Designing a minibinder against 2Fe-2S ferredoxin

Target, 2Fe-2S ferredoxin: MPKVIFVVDKDGTEKIVDAPIGLSILEIAHQNDIDLEGACEGSLACATCHVILDEEFYHKLKSPSEAEEDMLDLAFGLTHTSRLGCQIIVTEDLDGIRVRLPSATRNINL

Starting binder: PHYANAQLVLDKNGKLTVRVEEKAAGDPKFMRIMERLVPLFRREVESGKSPEEIERIMYEENPHIDKAKVMKLKSGTYLMLSKIRLN

Modelled complex:
């Protein structure tokens, strides 16, 4: 069973979870109570499931589509190894992938 | 160029949530832009316009928008993702 390592808190706390092959990183996060947004329920229409990968694992993934790249431009805290968590499907070669949640956001009242 | 992103969620019950980067919440220019942008978004959603028409109006009325996407989710929630130019 592959493992995913979520880097989940402002202090860099890691959570290691079982990651069944064929599930997305977004689905795995939700099944393990990891606070990863997913407002669009896995559709490419939202950037709320933005995650940040280590270089090694980033290069194992299929390149993002133009649609994913466009949505990532609207994400918080974009980096050169950013992906949408709904677009990362677990495979055997992703065992041990480290997934960092983006920097601090908050709700404001207007 | 200096940018900050904002995400607006207006659910079917009229609850509006505005999510921003922590450091953007302290920027007075950003907050002044959002104070005009957010009520316009709510008004246009409540008027029953399509996501595409709302998106066009948001661009027309908010010159600081660099990039935006407006969509209606299956739940009836309207979502606006935006990249705001601050300079």
């Amino acid at each position: 069973m592959p493992k995913v390592i979520f880097v989940v808190d402002k202090d860099g706390t890691e959570k290691i979870v079982d990651a069944p092959i064929g599930l997305s990183i977004l689905e795995i996060a939700h099944q393990n109570d990891i606070d990863l947004e997913g407002a669009c329920e896995g559709s490419l229409a939202c950037a709320t499931c933005h995650v940040i990968l280590d270089e090694e694992f980033y290069h194992k993934l299929k390149s993002p589509s133009e649609a994913e790249e466009d949505m990532l431009d609207l994400a918080f805290g974009l980096t050169h190894t950013s992906r949408l968590g709904c677009q990362i499907i677990v495979t055997e070669d992703l065992d041990g992938i480290r997934v960092r949640l983006p920097s601090a956001t908050r709700n404001i009242n207007l | 160029p200096h940018y900050a992103n904002a995400q607006l969620v207006l659910d079917k019950n009229g609850k509006l949530t505005v999510r921003v980067e922590e450091k953007a919440a302290g920027d007075p220019k950003f907050m002044r832009i959002m104070e005009r942008l957010v009520p316009l978004f709510r008004r246009e959603v409540e008027s029953g316009k399509s996501p595409e028409e709302i998106e066009r109006i948001m661009y027309e009325e908010n010159p600081h928008i660099d990039k935006a996407k407006v969509m209606k989710l299956k739940s009836g929630t309207y979502l606006m993702l935006s990249k705001i130019r601050l300079n």

All structures and binding effects here are computed predictions that only experiments could confirm.

1. K83E reverses a charge on the binder's fourth strand, where Lys83 forms a salt bridge with target Asp73. Computed binding goes down, so the starting design remains the baseline. Glu83 only grazes target Leu74, and binder Asn5 and Lys67 each lose a hydrogen bond. An acid probably sits poorly beside the target's aspartate.

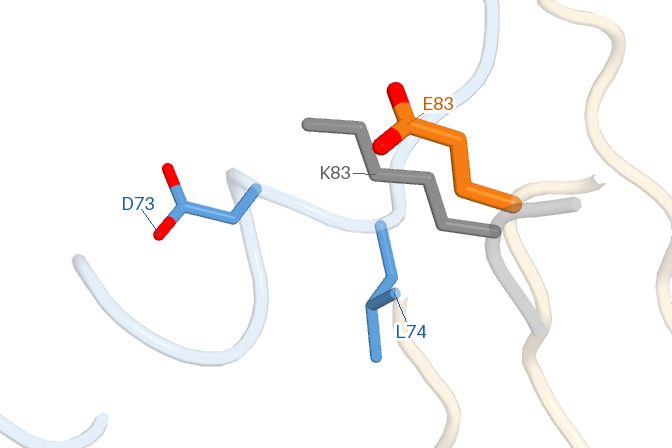
K83E near target Asp73 and Leu74, with the old side chain gray, the new one orange and target residues blue. In every panel, a dashed line is a polar contact in that particular model; the text goes by what most predictions agree on, which may be fewer bonds.

2. E21D shortens an acid on the second strand that rests against target Phe76 and hydrogen-bonds to the Gly77 backbone. The modelled interface improves, and E21D joins the baseline. Asp21 itself makes little contact, but binder Glu22 now meets target Thr105, and binder Lys74 pairs with target Glu41. The benefit may be indirect.

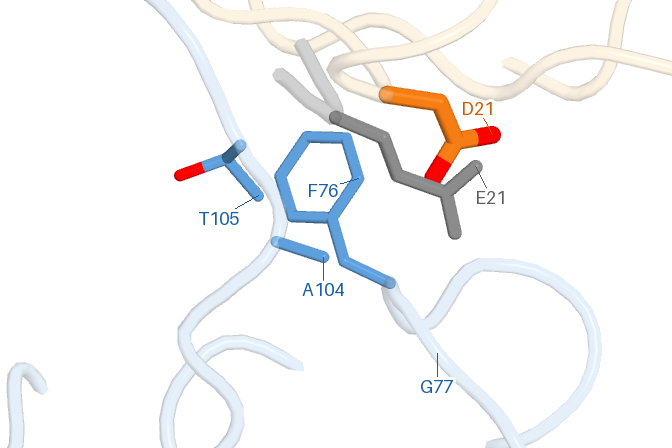
E21D beside target Phe76, Gly77, Ala104 and Thr105.

3. D21A removes that acid, which lightly brushes target Phe76, Gly77 and Ala104. Computed binding goes down. Ala21 hardly reaches Phe76, and binder Glu22 loses its packing against target Ala104 and Thr105, suggesting that aspartate helps position the adjoining loop.

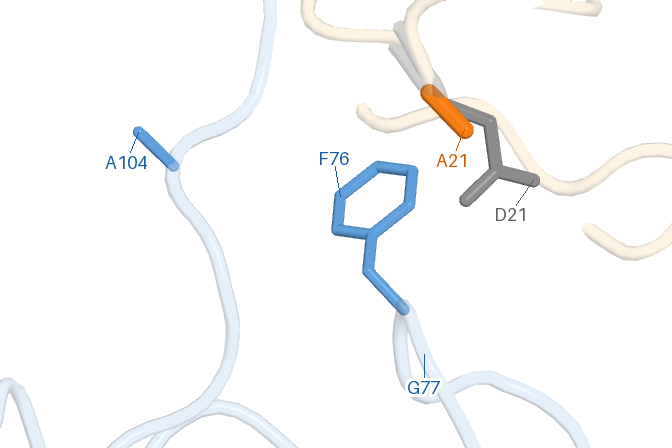
D21A near target Phe76, Gly77 and Ala104.

4. L81W enlarges a fourth-strand leucine nestled against target Cys46, Ala47 and Leu74. The modelled interface deteriorates sharply. Trp81 trades Ala47 for target Thr48, and both contacts gained in trial 2 disappear. The rigid ring is probably too bulky for this site.

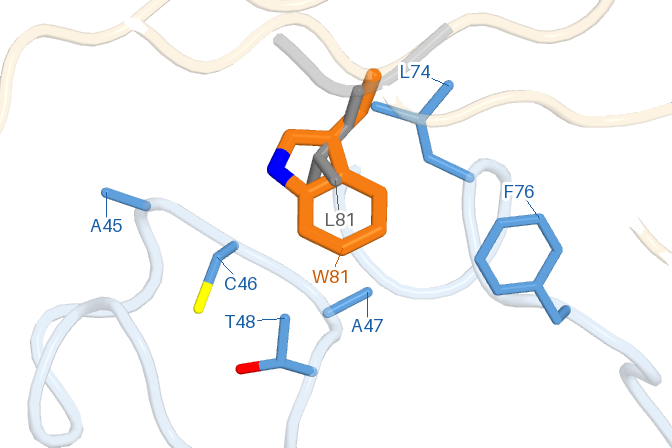
L81W among target Cys46, Ala47, Thr48 and Leu74.

5. D21E restores glutamate near target Phe76, while L81P replaces the leucine touching target Cys46, Ala47 and Leu74. Computed binding goes down steeply. Glu21 regains its original contacts, but Pro81 keeps only Leu74. The drop exceeds what undoing trial 2 should cost, which implicates proline, a residue with little reach that tends to distort strands.

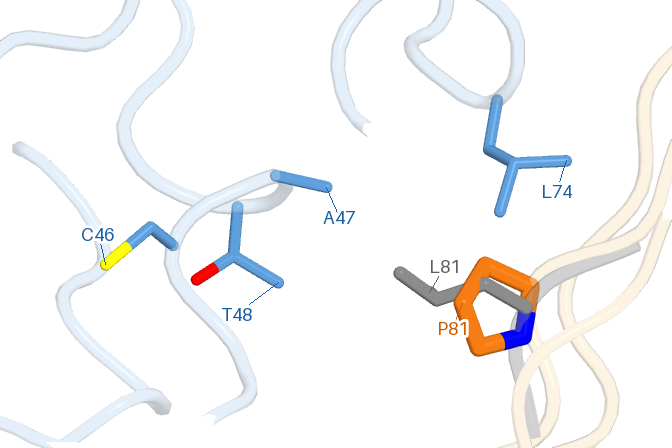
L81P facing target Cys46, Ala47, Thr48 and Leu74.

6. M71Y places a ring on the third strand, where binder Met71 lies against target Cys40 and Ala45. The modelled interface deteriorates. Tyrosine keeps Ala45 and reaches the target's own Met71, but leaves Cys40, and binder Lys74 loses its salt bridge. A flexible chain may follow this surface better.

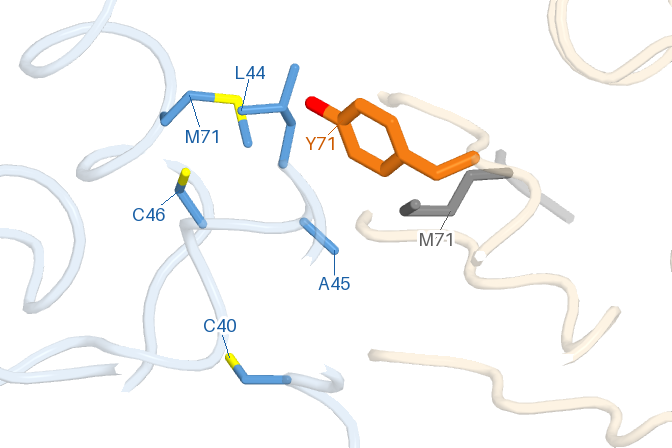
Binder M71Y near target Cys40, Ala45 and Met71.

7. R19I replaces a second-strand arginine that pairs with target Glu37 and lies across Phe76 and Thr105. Computed binding goes down. Isoleucine preserves both packing contacts, leaving the missing salt bridge as the likely cause.

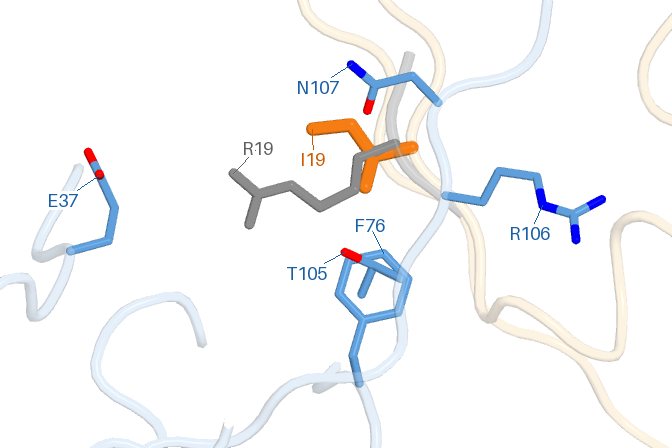
R19I beside target Glu37, Phe76 and Thr105.

8. R19G strips away the same side chain, and L73K puts a charge where a third-strand leucine touches target Ala39. Together they make the modelled interface deteriorate. Binder Lys73 keeps Ala39 and takes over the bridge to target Glu37, but backbone hydrogen bonds to target Ala104, Arg106 and Ile108 vanish. Glycine, which scarcely contacts the target, may loosen the strand pairing, though neither substitution is tested alone.

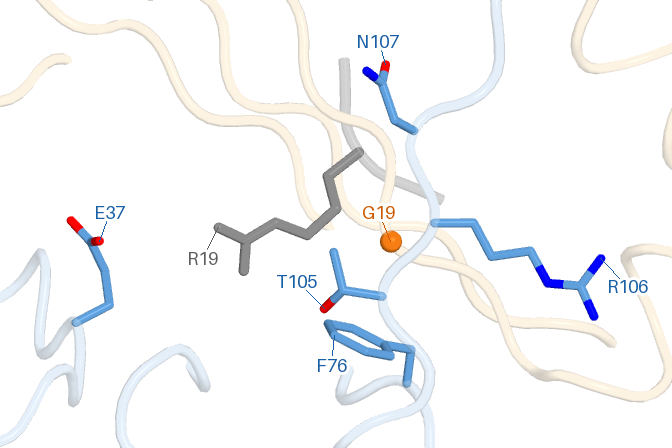
R19G near target Glu37, Phe76, Thr105 and Arg106.

9. V20L enlarges a second-strand valine that pairs with the backbone of target Arg106 and touches Ile108. K67T shortens a third-strand lysine that engages target Asp70, Asp73 and Leu74. Computed binding goes down. Leu20 retains valine's contacts, whereas Thr67 keeps only Leu74, and binder Glu22 lets go of target Ala104. Losing lysine's salt bridge and hydrogen bond is a plausible cause, but the two effects cannot be separated.

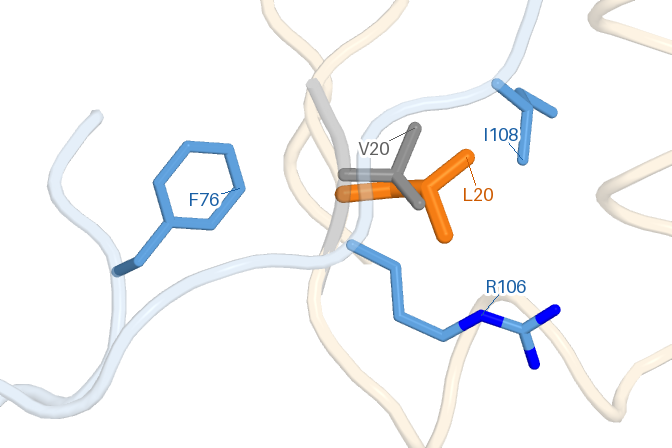
V20L beside target Phe76, Arg106 and Ile108.

10. L81M puts an unbranched chain where leucine meets target Cys46, Ala47 and Leu74. Computed binding goes up, and the baseline now carries E21D and L81M. Met81 touches the same residues, while binder Asp21 settles against target Phe76. The contacts do not clearly explain the gain, though a flexible chain may fit with less strain.

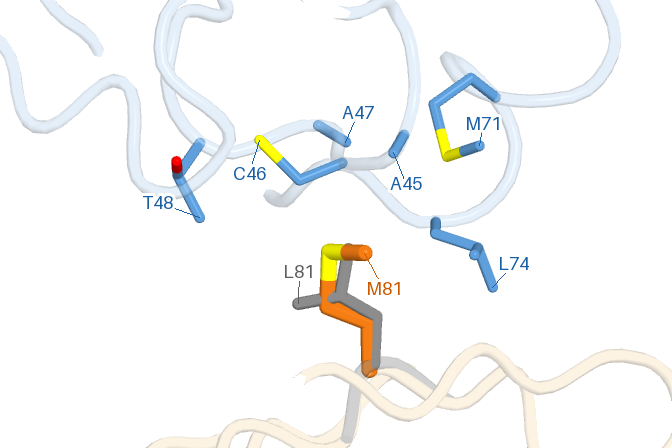
L81M among target Cys46, Ala47 and Leu74.

11. V18M alters a second-strand valine that holds target Ile108 by backbone pairing and packing, and V38F enlarges a helix residue touching target Leu110. Computed binding stays about level, so neither is kept. Met18 retains the pairing and Phe38 still meets Leu110. Binder Leu16 gains a backbone bond to Leu110, perhaps offsetting lost packing on Ile108 and a lost bond to target Ala104.

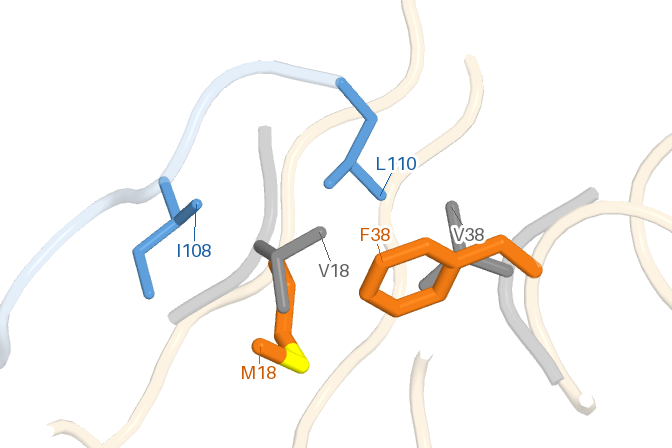
V18M and V38F with target Ile108 and Leu110.

12. M31L changes a first-helix methionine that leans on target Ile108. The modelled interface is no better or worse, and the baseline stands. Leu31 only skims target Ile108 and Leu110, so methionine's contact appears dispensable.

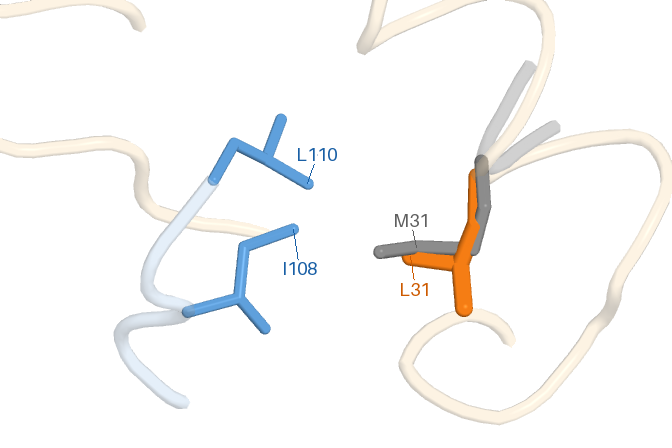
M31L near target Ile108 and Leu110.

13. K67W and M71W put tryptophans on the third strand, replacing the lysine that engages target Asp70, Asp73 and Leu74 and the methionine on target Cys40. Computed binding goes down heavily. No reliable arrangement of the complex emerges, so new contacts cannot be read. Added bulk and lost charge could both contribute.

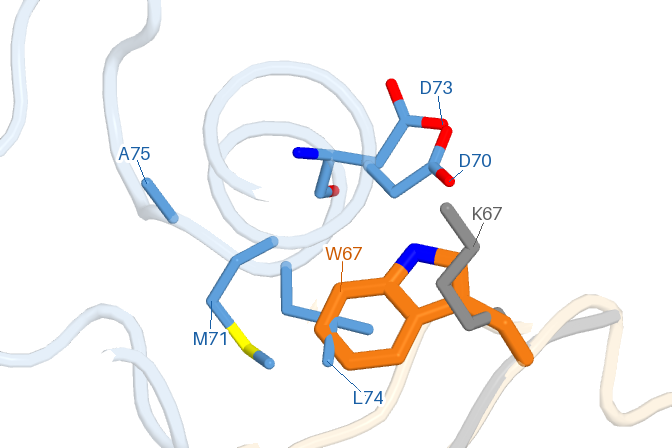
K67W laid onto the baseline's pose, near target Asp70, Asp73 and Leu74.

14. S82V replaces a fourth-strand serine that only brushes target Leu74. Computed binding holds steady, and serine stays. Valine makes equally slight contact, so its greater hydrophobicity probably goes unused.

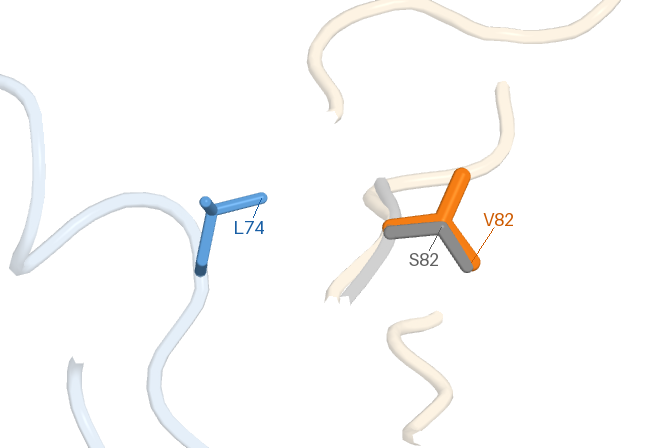
S82V near target Leu74.

15. D21E lengthens the acid now resting on target Phe76. The modelled interface is essentially unchanged, and Asp21 is retained. Glutamate also lies on Phe76. Aspartate's advantage in trial 2 may therefore depend on context, since binder position 81 now holds methionine.

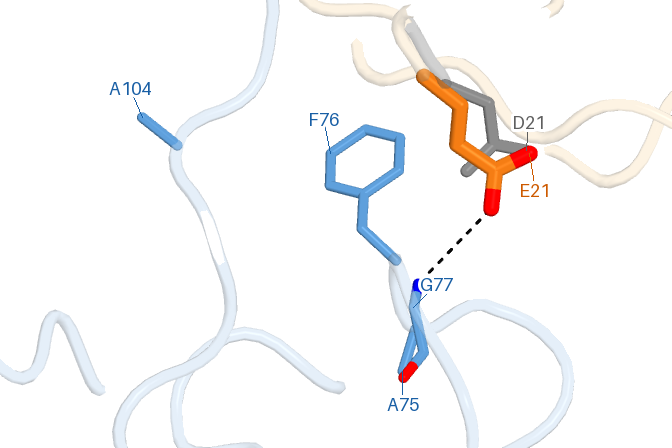
D21E beside target Ala75, Phe76, Gly77 and Ala104.

16. L37I changes a first-helix leucine with no lasting target contact. Computed binding hardly moves, leaving the baseline as it is. Isoleucine also stays clear of the target, which likely explains the result.

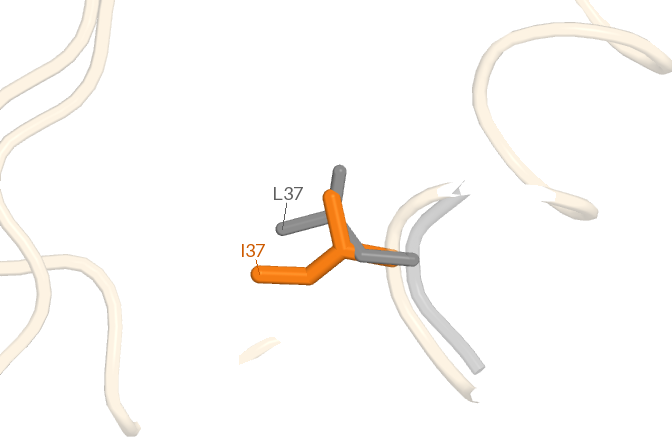
L37I, with no target residue close enough to draw.

17. M31L replaces the helix methionine on target Ile108, and M81Q brings an amide to the position touching target Cys46, Ala47 and Leu74. The modelled interface improves, and both enter the baseline. Leu31 again makes only glancing contact, while Gln81 lies against Cys46 and Leu74 and hydrogen-bonds to the Ala47 backbone. Because M31L alone is neutral in trial 12, the gain probably comes from glutamine, which adds a polar tip to a methionine-like shape.

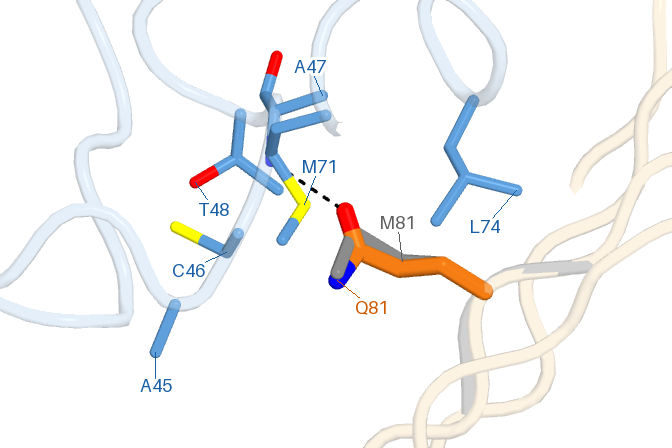
M81Q among target Cys46, Ala47 and Leu74.

18. Q7Y replaces a first-strand glutamine resting on target Phe76. Computed binding is about the same, and the substitution is not kept. Tyr7 contacts target Thr48, Leu74 and Phe76 and hydrogen-bonds to the Leu74 backbone, while binder Lys74 loses packing on target Glu41. The contacts leave it unclear why the wider reach brings no gain.

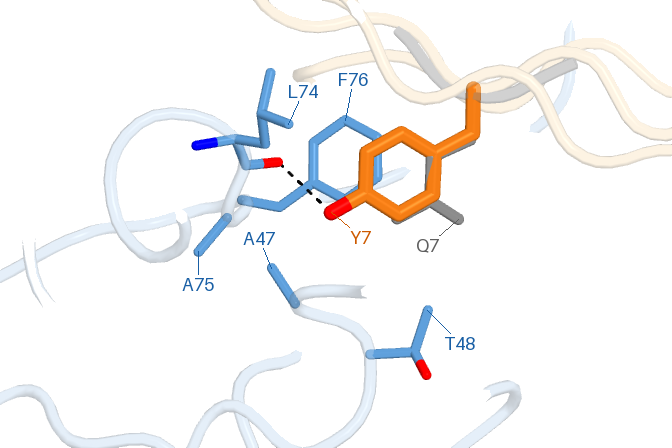
Q7Y beside target Thr48, Leu74 and Phe76.

The best design comes from trial 17 and carries E21D, M31L and L81Q, with computed binding far above that of the start.

Final binder: PHYANAQLVLDKNGKLTVRVDEKAAGDPKFLRIMERLVPLFRREVESGKSPEEIERIMYEENPHIDKAKVMKLKSGTYLMQSKIRLN

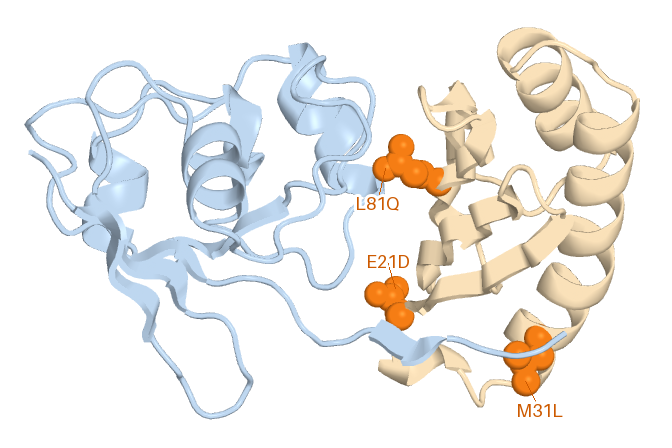
The final complex, with the target pale blue, the binder pale orange and side chains that differ from the start as orange spheres.

The predictions favor a binder whose Val18, Val20 and Glu22 pair backbone to backbone with target Ile108, Arg106 and Ala104, while binder Asn5 hydrogen-bonds to the target backbone from Asp73 to Ala75. They also favor positive side chains facing the target's acids: binder Arg19 at Glu37, Lys74 at Glu41, and Lys67 and Lys83 near Asp73. Binder position 81 does best with a slender, flexible side chain, particularly glutamine, which can bond to the backbone of target Ala47. Binder position 71 prefers methionine to tyrosine, and position 21 suits aspartate, with glutamate comparable in one context.

The models argue against large aromatics at binder positions 71 and 81, an acid at 83, alanine at 21 and loss of the charge at 19. Glycine at 19, proline at 81 and replacements for Lys67 also look unfavorable, though they appear only in paired substitutions. The changes tried at binder positions 7, 18, 31, 37, 38 and 82 are tolerated but bring no clear predicted gain.